# Recognizing an acidic helix and its apolar flank with a nanobody

A surface that sets carboxylates beside hydrocarbon poses two problems at once. A binder must cover the apolar groups closely enough to displace water, yet leave the charged groups solvated or supply them with new partners. The target here, a bacterial HTH cro/C1-type domain-containing protein, presented such a surface on a helix near its N-terminus and the loop leading into it.

Target sequence: MSMHHNPPHPGEFIYDVYLEPSGFSCRYLAKQLDVASSTLNRVLKGQSAISPEMALRLSKAIGRTPESWLSMQDNYDLWHAKQKINLTNVHCVNFAGA

Starting nanobody (VHH): QVQLQESGGGLVQPGGSLRLSCAASGFTFSSFNMSWVRQAPGEGREWVSVIFYNGSSTYYVDSVKGRFTIARDNVKNTLYLLMDSLKSDDTAVYYCAKHANVSLDRGDLYWGQGTQVTVSS

A model of the two together, with the target as the first chain:
Amino acid sequence: MSMHHNPPHPGEFIYDVYLEPSGFSCRYLAKQLDVASSTLNRVLKGQSAISPEMALRLSKAIGRTPESWLSMQDNYDLWHAKQKINLTNVHCVNFAGA
Amino acid sequence: QVQLQESGGGLVQPGGSLRLSCAASGFTFSSFNMSWVRQAPGEGREWVSVIFYNGSSTYYVDSVKGRFTIARDNVKNTLYLLMDSLKSDDTAVYYCAKHANVSLDRGDLYWGQGTQVTVSS
């Protein structure tokens, strides 16, 4: 099984890995990211997703690749979508027989 | 009161292996994200790895990826760091860290006293 189980929102990861250990404030990091503090705070609280632009800003300011940030967001979104979606009527398409 | 006790450090040759342990008490261990953080001589603290409270999500700093494995035992209230292929750059005091609660009702970050890992040729 390689599926992540209840993966963290990237905001939780940013808080736990970068802000909490360093003591840097949300306001300071938002300034370094060149975004409003409210914008970053919504991400940290898990209320907003990481956009591609935010992933680029994060990669430059605190590291990791933009793709790594986006993948973390996708894992979170996919797991939560799997909890809600009904796939009973979704069927595999057979492309062999054309 | 939150208590974190690291152990398992020591002197090892490059390429060697160590297993660090952190015994936790004074809180509901299974409810908190846990990390290993290290501090090399004369440097600031560097986050090494985190394991999320559900045990299935783990993340590593790039310099240890593929060599270190973080694990937790929620029955024994113990955090582990399995370190393989050790390099001199891994020399540091390693600290077990308890993160604040994942909810909006955050507490304080707590640290242990650390365990020394020395990798020398």
């Amino acid at each position: 099984m390689s599926m992540h189980h209840n993966p963290p929102h990237p905001g939780e990861f940013i808080y736990d890995v970068y802000l909490e250990p360093s003591g840097f404030s949300c306001r300071y990091l938002a300034k370094q990211l060149d975004v409003a503090s409210s914008t970053l705070n919504r991400v940290l609280k898990g209320q907003s997703a990481i956009s591609p632009e935010m992933a680029l800003r994060l990669s430059k300011a605190i590291g990791r690749t933009p793709e790594s940030w986006l993948s973390m967001q996708d894992n979170y979104d996919l797991w939560h979508a799997k909890q809600k979606i009904n796939l009973t009527n979704v069927h595999c398409v057979n492309f062999a027989g054309a | 009161q939150v208590q974190l006790q690291e152990s398992g450090g020591g002197l090892v040759q490059p390429g060697g292996s160590l297993r660090l342990s952190c015994a936790a008490s004074g809180f509901t261990f299974s409810s908190f994200n846990m990390s290993w953080v290290r501090q090399a001589p004369g440097e600031g603290r560097e986050w090494v790895s985190v394991i999320f409270y559900n045990g299935s999500s783990t993340y590593y700093v790039d310099s240890v990826k593929g060599r270190f494995t973080i694990a937790r035992d929620n029955v024994k209230n113990t955090l582990y760091l399995l370190m393989d292929s050790l390099k001199s750059d891994d020399t540091a005091v390693y600290y077990c860290a308890k993160h604040a609660n994942v909810s909006l009702d955050r507490g304080d970050l707590y640290w242990g006293q650390g365990t020394q890992v020395t990798v020398s040729s």

Residues are numbered sequentially along each chain, without an antibody numbering scheme. Every structure and outcome was computed by a model, and none was measured in an assay. Each mutant was made from, and compared with, the working design, meaning the best design up to that point.

## The aromatic side chains of CDR2

The first replacement was Y59E, in CDR2, where the binder's tyrosine lay against target residues P8, F13 and M72. The mutant was a poorer predicted binder, and Y59 was kept. The model could not place the mutant reliably, so its contacts were unknown. Exchanging a broad ring for a carboxylate probably removed packing and brought a charge to a patch ill equipped to solvate it.

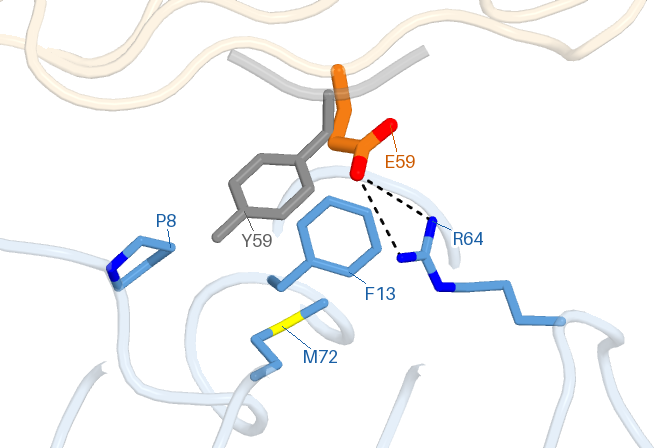
Y59E is shown beside target P8, F13, R64 and M72, with the old side chain gray, the new one orange and target residues blue. Throughout, dashed lines are the polar contacts of just the one model drawn; the discussion ignores those that don't recur across predictions.

The next mutant combined F52K with H99R. The binder's F52 rested on target P8, E12 and F13, while H99, in CDR3, lay against target D16 and hydrogen-bonded to that residue's backbone and to E20. The pair was predicted to impair binding and was set aside. No dependable complex emerged. Two flexible cations may have fitted less well than the rings despite the nearby acids, but their effects could not be separated.

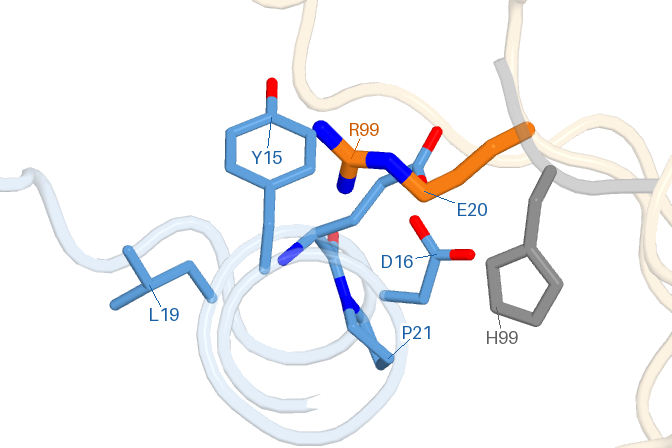
H99R is overlaid on the earlier design's pose, near target Y15, D16, E20 and P21.

## The acidic helix and the N-terminal loop

S56G and A100S altered two small residues together. The binder's S56 touched H5 in the target's N-terminal loop, and A100 hydrogen-bonded through its backbone to target E20. By the model, this mutant was far more likely to bind, and it became the working design.

S100 kept the backbone bond and added a side-chain hydrogen bond to E20. G56 had no persistent contact, and the binder's W47 and V50 lost their packing on target F13. A hydroxyl suits a carboxylate partner, which made the added bond a plausible cause, although glycine may also have eased the CDR2 turn. Neither replacement was tried alone.

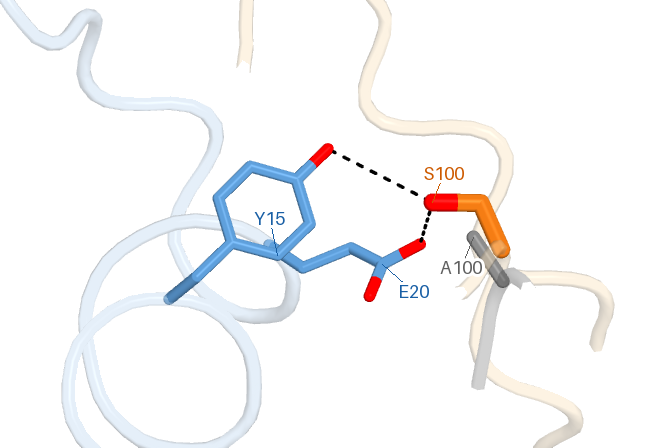
A100S is shown with target Y15 and E20.

H99R was then made by itself. In the new working design, the histidine lay against target D16 and E20 and hydrogen-bonded to E20. The replacement was predicted to impair binding severely, so histidine stayed.

Arginine formed salt bridges with both acids and packed against target Y15 and E20, but the nanobody shifted. Its F52 left target E12 and gained D16 and V17, and its Y53 reached target N6. Meanwhile, its W47 and Y59 lost contact with target V17 and P8, respectively. Accommodating the longer side chain apparently cost more across the interface than the ion pairs returned.

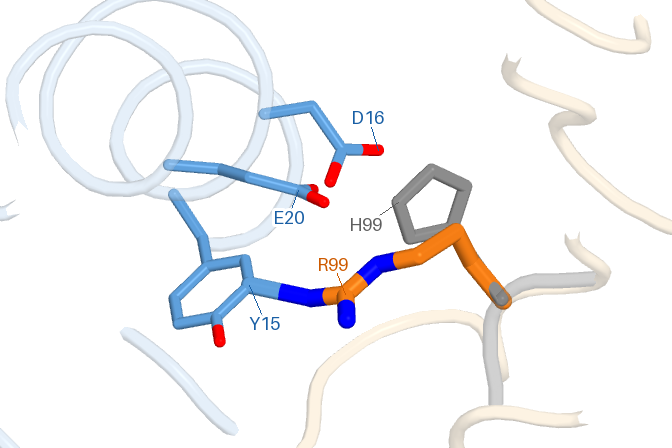
H99R is shown near target Y15, D16 and E20, with the old binder overlaid on the new pose.

Another mutant paired G55N with L104D. The binder's G55 only grazed target H5 and N6, and L104 had no lasting contact. Predicted binding was essentially unchanged, and neither replacement was kept.

N55 lay against H5 and N6 and hydrogen-bonded to the H5 backbone, while D104 brushed target K45. Hydrogen bonds also appeared between binder N54 and the N6 backbone, and between the backbone of binder G107 and target Y15. The binder's Y59 lost contact with target P8. The new polar contacts may have done little more than replace bonds to water.

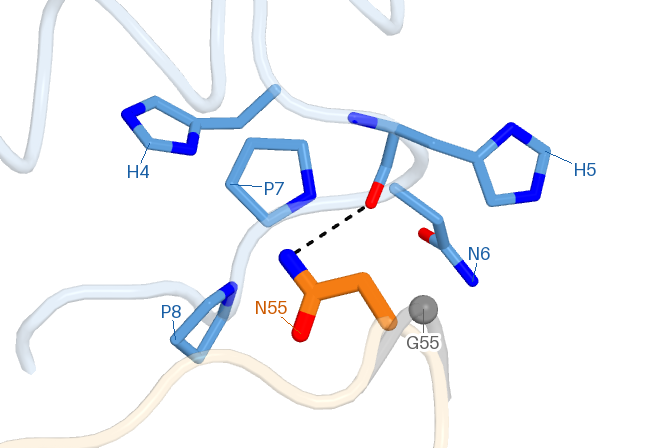
G55N is shown beside the target loop from H4 to P8.

G55Q was combined with R106L, replacing the same glycine and a CDR3 arginine in marginal contact with target Y15. The result was a poorer predicted binder, which was discarded. Q55 rested on target N6, L106 still only skimmed Y15, and the binder's V102 gained packing on Y15. These contacts did not explain the decline, though losing a positive charge near an acidic surface may have contributed.

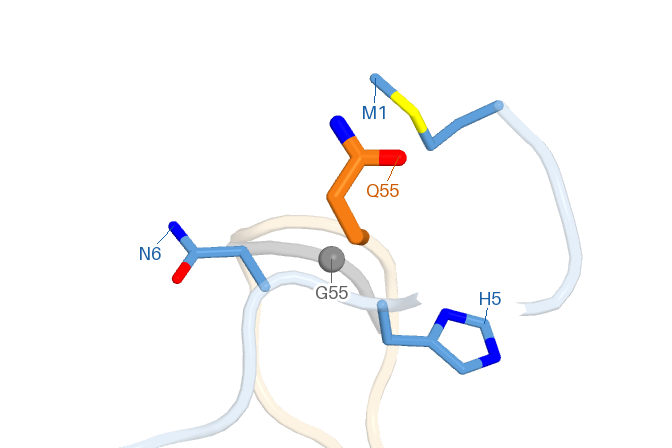
G55Q is shown with target M1, H5 and N6.

## CDR3 opposite the target's D16 and E20

G55S and H99K changed the glycine beside target H5 and N6 and the histidine against target D16 and E20. The model rated this mutant much less likely to bind, and it was dropped. It had no reliable placement. Lysine may have shared arginine's difficulty in fitting position 99, but an effect of the serine could not be excluded.

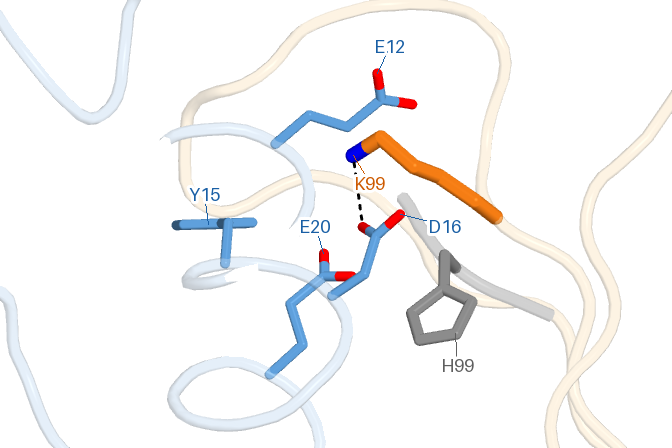
H99K is shown among target E12, Y15, D16 and E20.

H99R was next paired with R106L, removing the ring that met target D16 and E20 and the arginine that grazed target Y15. A far poorer predicted binder resulted, leaving the working design unchanged. The complex was too uncertain to interpret. Since H99R alone had caused a large decline, it was probably sufficient to account for this one.

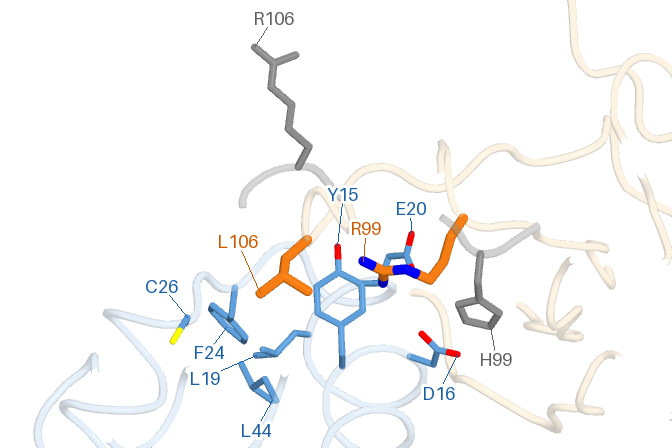
R106L and H99R are overlaid on the earlier design's pose, near target Y15, D16, L19 and E20.

H99I put a branched hydrocarbon in place of the imidazole that hydrogen-bonded to target E20. It was predicted to impair binding greatly and was not retained. No trustworthy arrangement was found. Isoleucine offers bulk without a side-chain donor, so it may have shielded the target's carboxylates from water while giving them no partner.

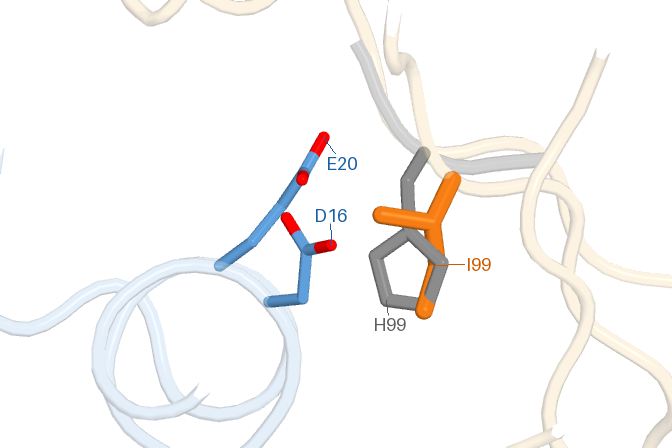
H99I is shown beside target D16 and E20.

## The patch formed by the target's P8, E12 and F13

F52D exchanged the binder ring covering target P8, E12 and F13 for a short acid. By the model, the mutant was far less likely to bind, and phenylalanine remained. Its position on the target was unresolved. Aspartate would be expected both to forfeit apolar packing and to repel the target's E12 and D16.

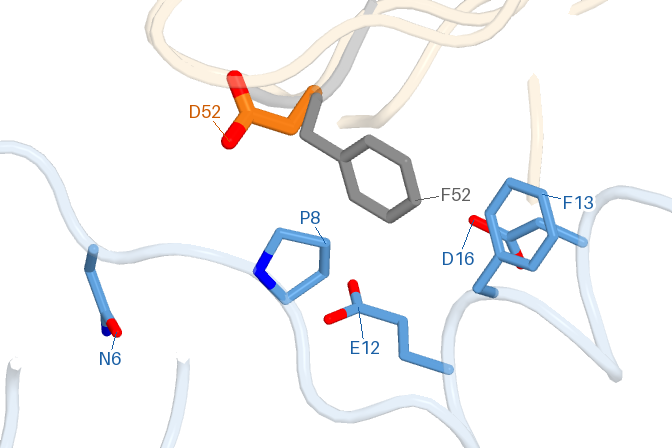
F52D is overlaid on the earlier design's pose, facing target P8, E12, F13 and D16.

F52N replaced the same ring, over the same three residues, with a neutral amide. This was a much poorer predicted binder and was also rejected. Although it yielded no reliable contacts, the outcome suggested that repulsion was not the whole problem with aspartate, since an uncharged residue of similar size also fared badly.

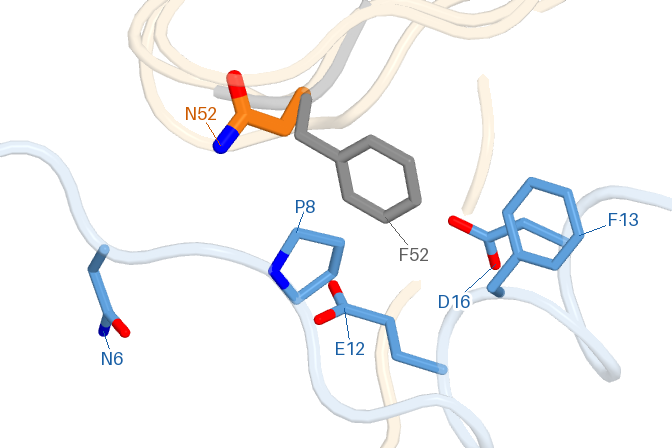
F52N is overlaid on the earlier design's pose, near target P8, E12 and F13.

F52R placed a long cation where phenylalanine had met target E12 and its apolar neighbours. The model predicted a large impairment of binding, and the working design stood. No convincing complex was obtained. With acidic, neutral and basic replacements all disfavored, the likeliest common cause was loss of the flat hydrophobic surface against target P8 and F13.

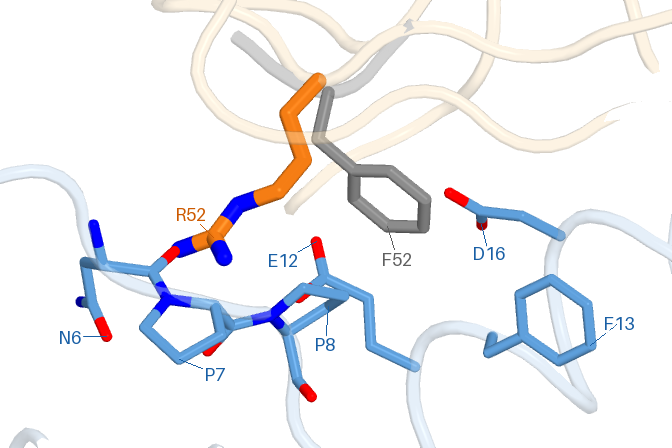
F52R is overlaid on the earlier design's pose, with target P8, E12, F13 and D16.

## The rim and the centre of the site

G55R introduced a large side chain where the binder's glycine lightly touched target H5 and N6. The mutant was less likely to bind, by the model, and glycine was kept. R55 found no stable partner, so the contacts offered little explanation. The turn may have favored glycine's backbone freedom, which asparagine, tolerated earlier alongside L104D, partly shares.

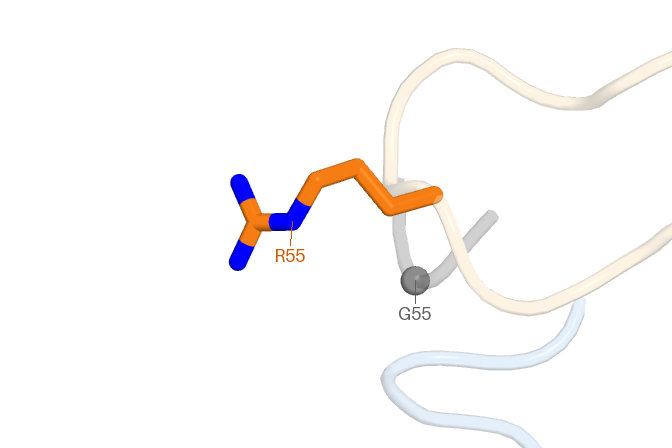
G55R is shown with the old binder overlaid on the new pose and no target residue close enough to draw.

H99D substituted an acid for the histidine lying against target D16 and E20. Predicted binding fell sharply, and the replacement was dropped. The model settled on no clear complex, plausibly because three carboxylates would have crowded together. Charge alone could not explain position 99, however, as basic and apolar residues had also done poorly. Histidine's combination of compact shape and hydrogen bonding seemed to matter.

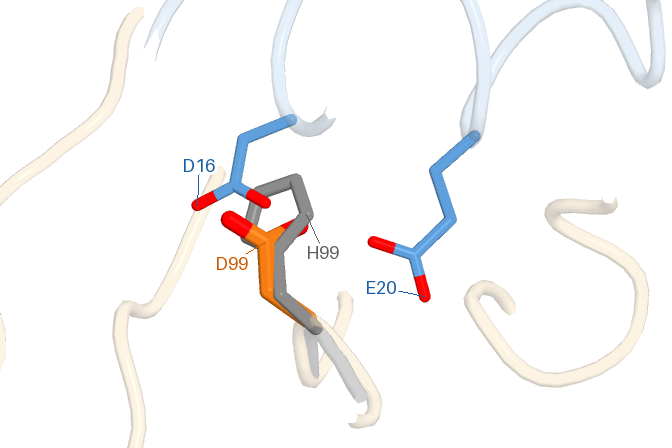
H99D is overlaid on the earlier design's pose, beside target D16 and E20.

F52G with G55Q removed the ring on target P8, E12 and F13 and added a side chain beside target H5 and N6. The mutant was a far poorer predicted binder and was not carried forward. Its contacts could not be assigned. The earlier single replacements pointed to the missing ring as the main cause, though glutamine may have added to the loss.

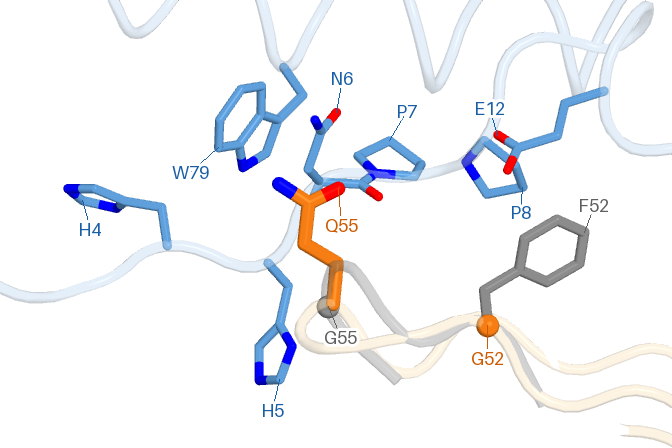
F52G and G55Q are overlaid on the earlier design's pose, near target H5, N6, P8 and E12.

## The flanks near the target's E20 and M72

D108K reversed the charge of a CDR3 residue that made only glancing contact with target E20. It was predicted to improve binding and entered the working design. K108 touched E20 just as lightly, so no new contact accounted for the gain. The likely reason was electrostatic, since exchanging repulsion for attraction near an acidic helix can help without a salt bridge.

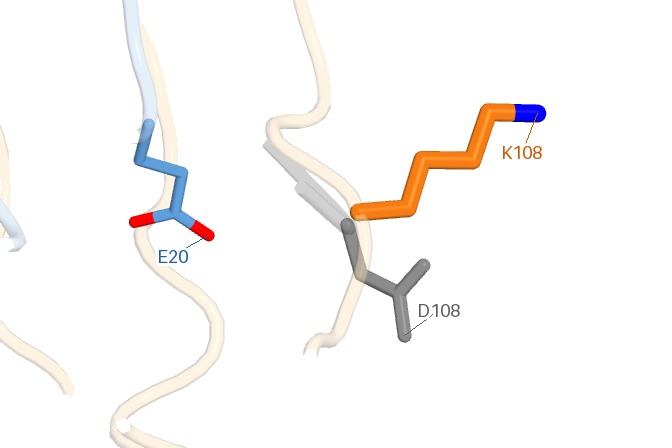
D108K is shown with target E20.

F52N and Y59L replaced two CDR2 rings together. Both had covered target P8 and F13, with F52 also meeting E12 and Y59 meeting M72. By the model, the mutant was much less likely to bind, and both rings were retained. No reliable structure resulted. F52N had been very damaging alone, so the suitability of leucine at position 59 remained open.

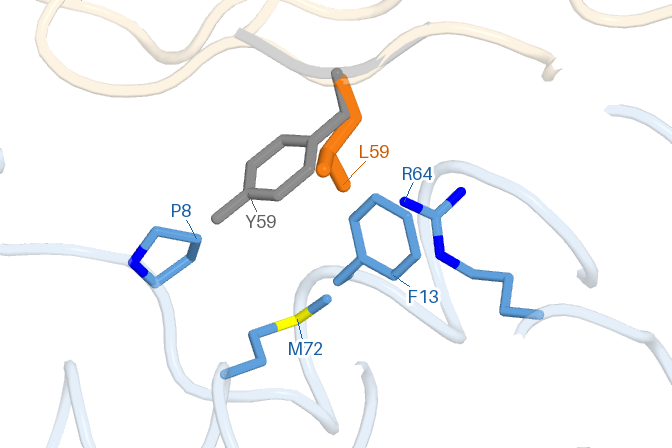
Y59L is overlaid on the earlier design's pose, near target P8, F13, R64 and M72.

L109T put a smaller, hydroxyl-bearing residue where the binder's leucine lay against target E20 and P21. The mutant was a better predicted binder and became the working design.

T109 hydrogen-bonded to E20 while still packing against P21. The binder's W47 and V50 regained target F13, and V50 also reached V17. In exchange, binder N54 lost its packing on target N6, and H99 lost its hydrogen bond to E20. Threonine probably suited this boundary because it offered a donor to the acid and some hydrocarbon to the proline.

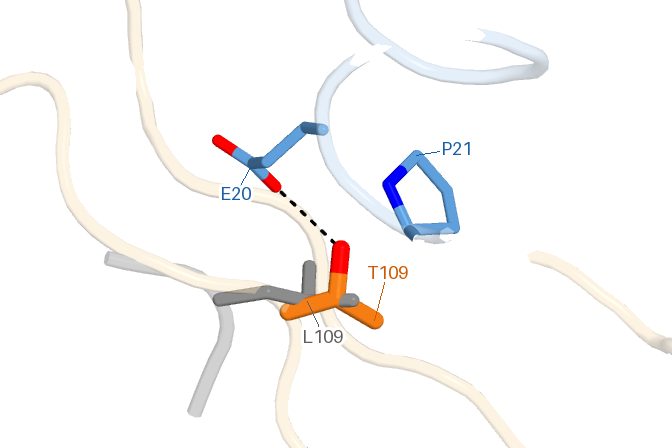
L109T is shown with target E20 and P21.

## The whole interface

The best design carried S56G, A100S, D108K and L109T. It was a far better predicted binder than the start, and its interface was modelled with confidence.

Final sequence: QVQLQESGGGLVQPGGSLRLSCAASGFTFSSFNMSWVRQAPGEGREWVSVIFYNGGSTYYVDSVKGRFTIARDNVKNTLYLLMDSLKSDDTAVYYCAKHSNVSLDRGKTYWGQGTQVTVSS

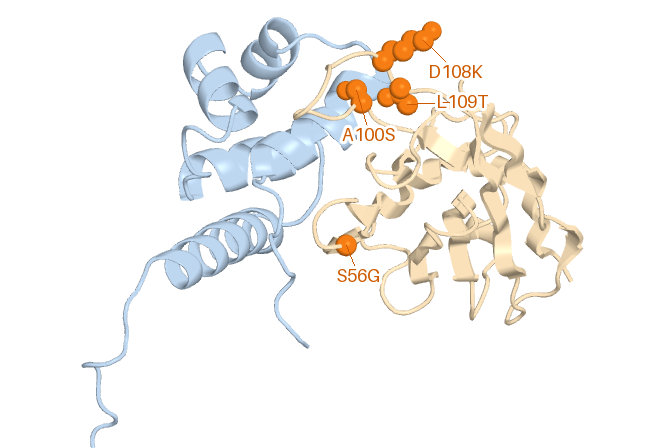
The final complex is shown with the target pale blue, the binder pale orange and side chains that differ from the start as orange spheres.

The predictions favored hydrophobic cover for the target's P8, F13, V17 and M72. The binder's aromatic F52 and Y59 supplied it, together with W47 and V50. The evidence was strongest for F52, whereas Y59 was replaced alone only by glutamate, and no other aromatic residue was tried at either position.

Along the acidic helix, the predictions favored compact hydrogen-bonding side chains: histidine at 99 against target D16, and hydroxyls at 109 and probably 100 for target E20. In the final model, binder N33 also bonded to target E12 and D16, while binder R106 lay on target Y15 and formed a salt bridge with D16. At the rim, lysine was preferred to aspartate at 108, and no mutant that replaced glycine at 55 brought a gain.

The changes to avoid, by the model, were polar or charged residues in place of F52, an acid at 59, arginine at 55, and long cations, an acid or isoleucine in place of H99. Positive charge was favored at the edge of this acidic site, while the centre appeared to require side chains of matching shape.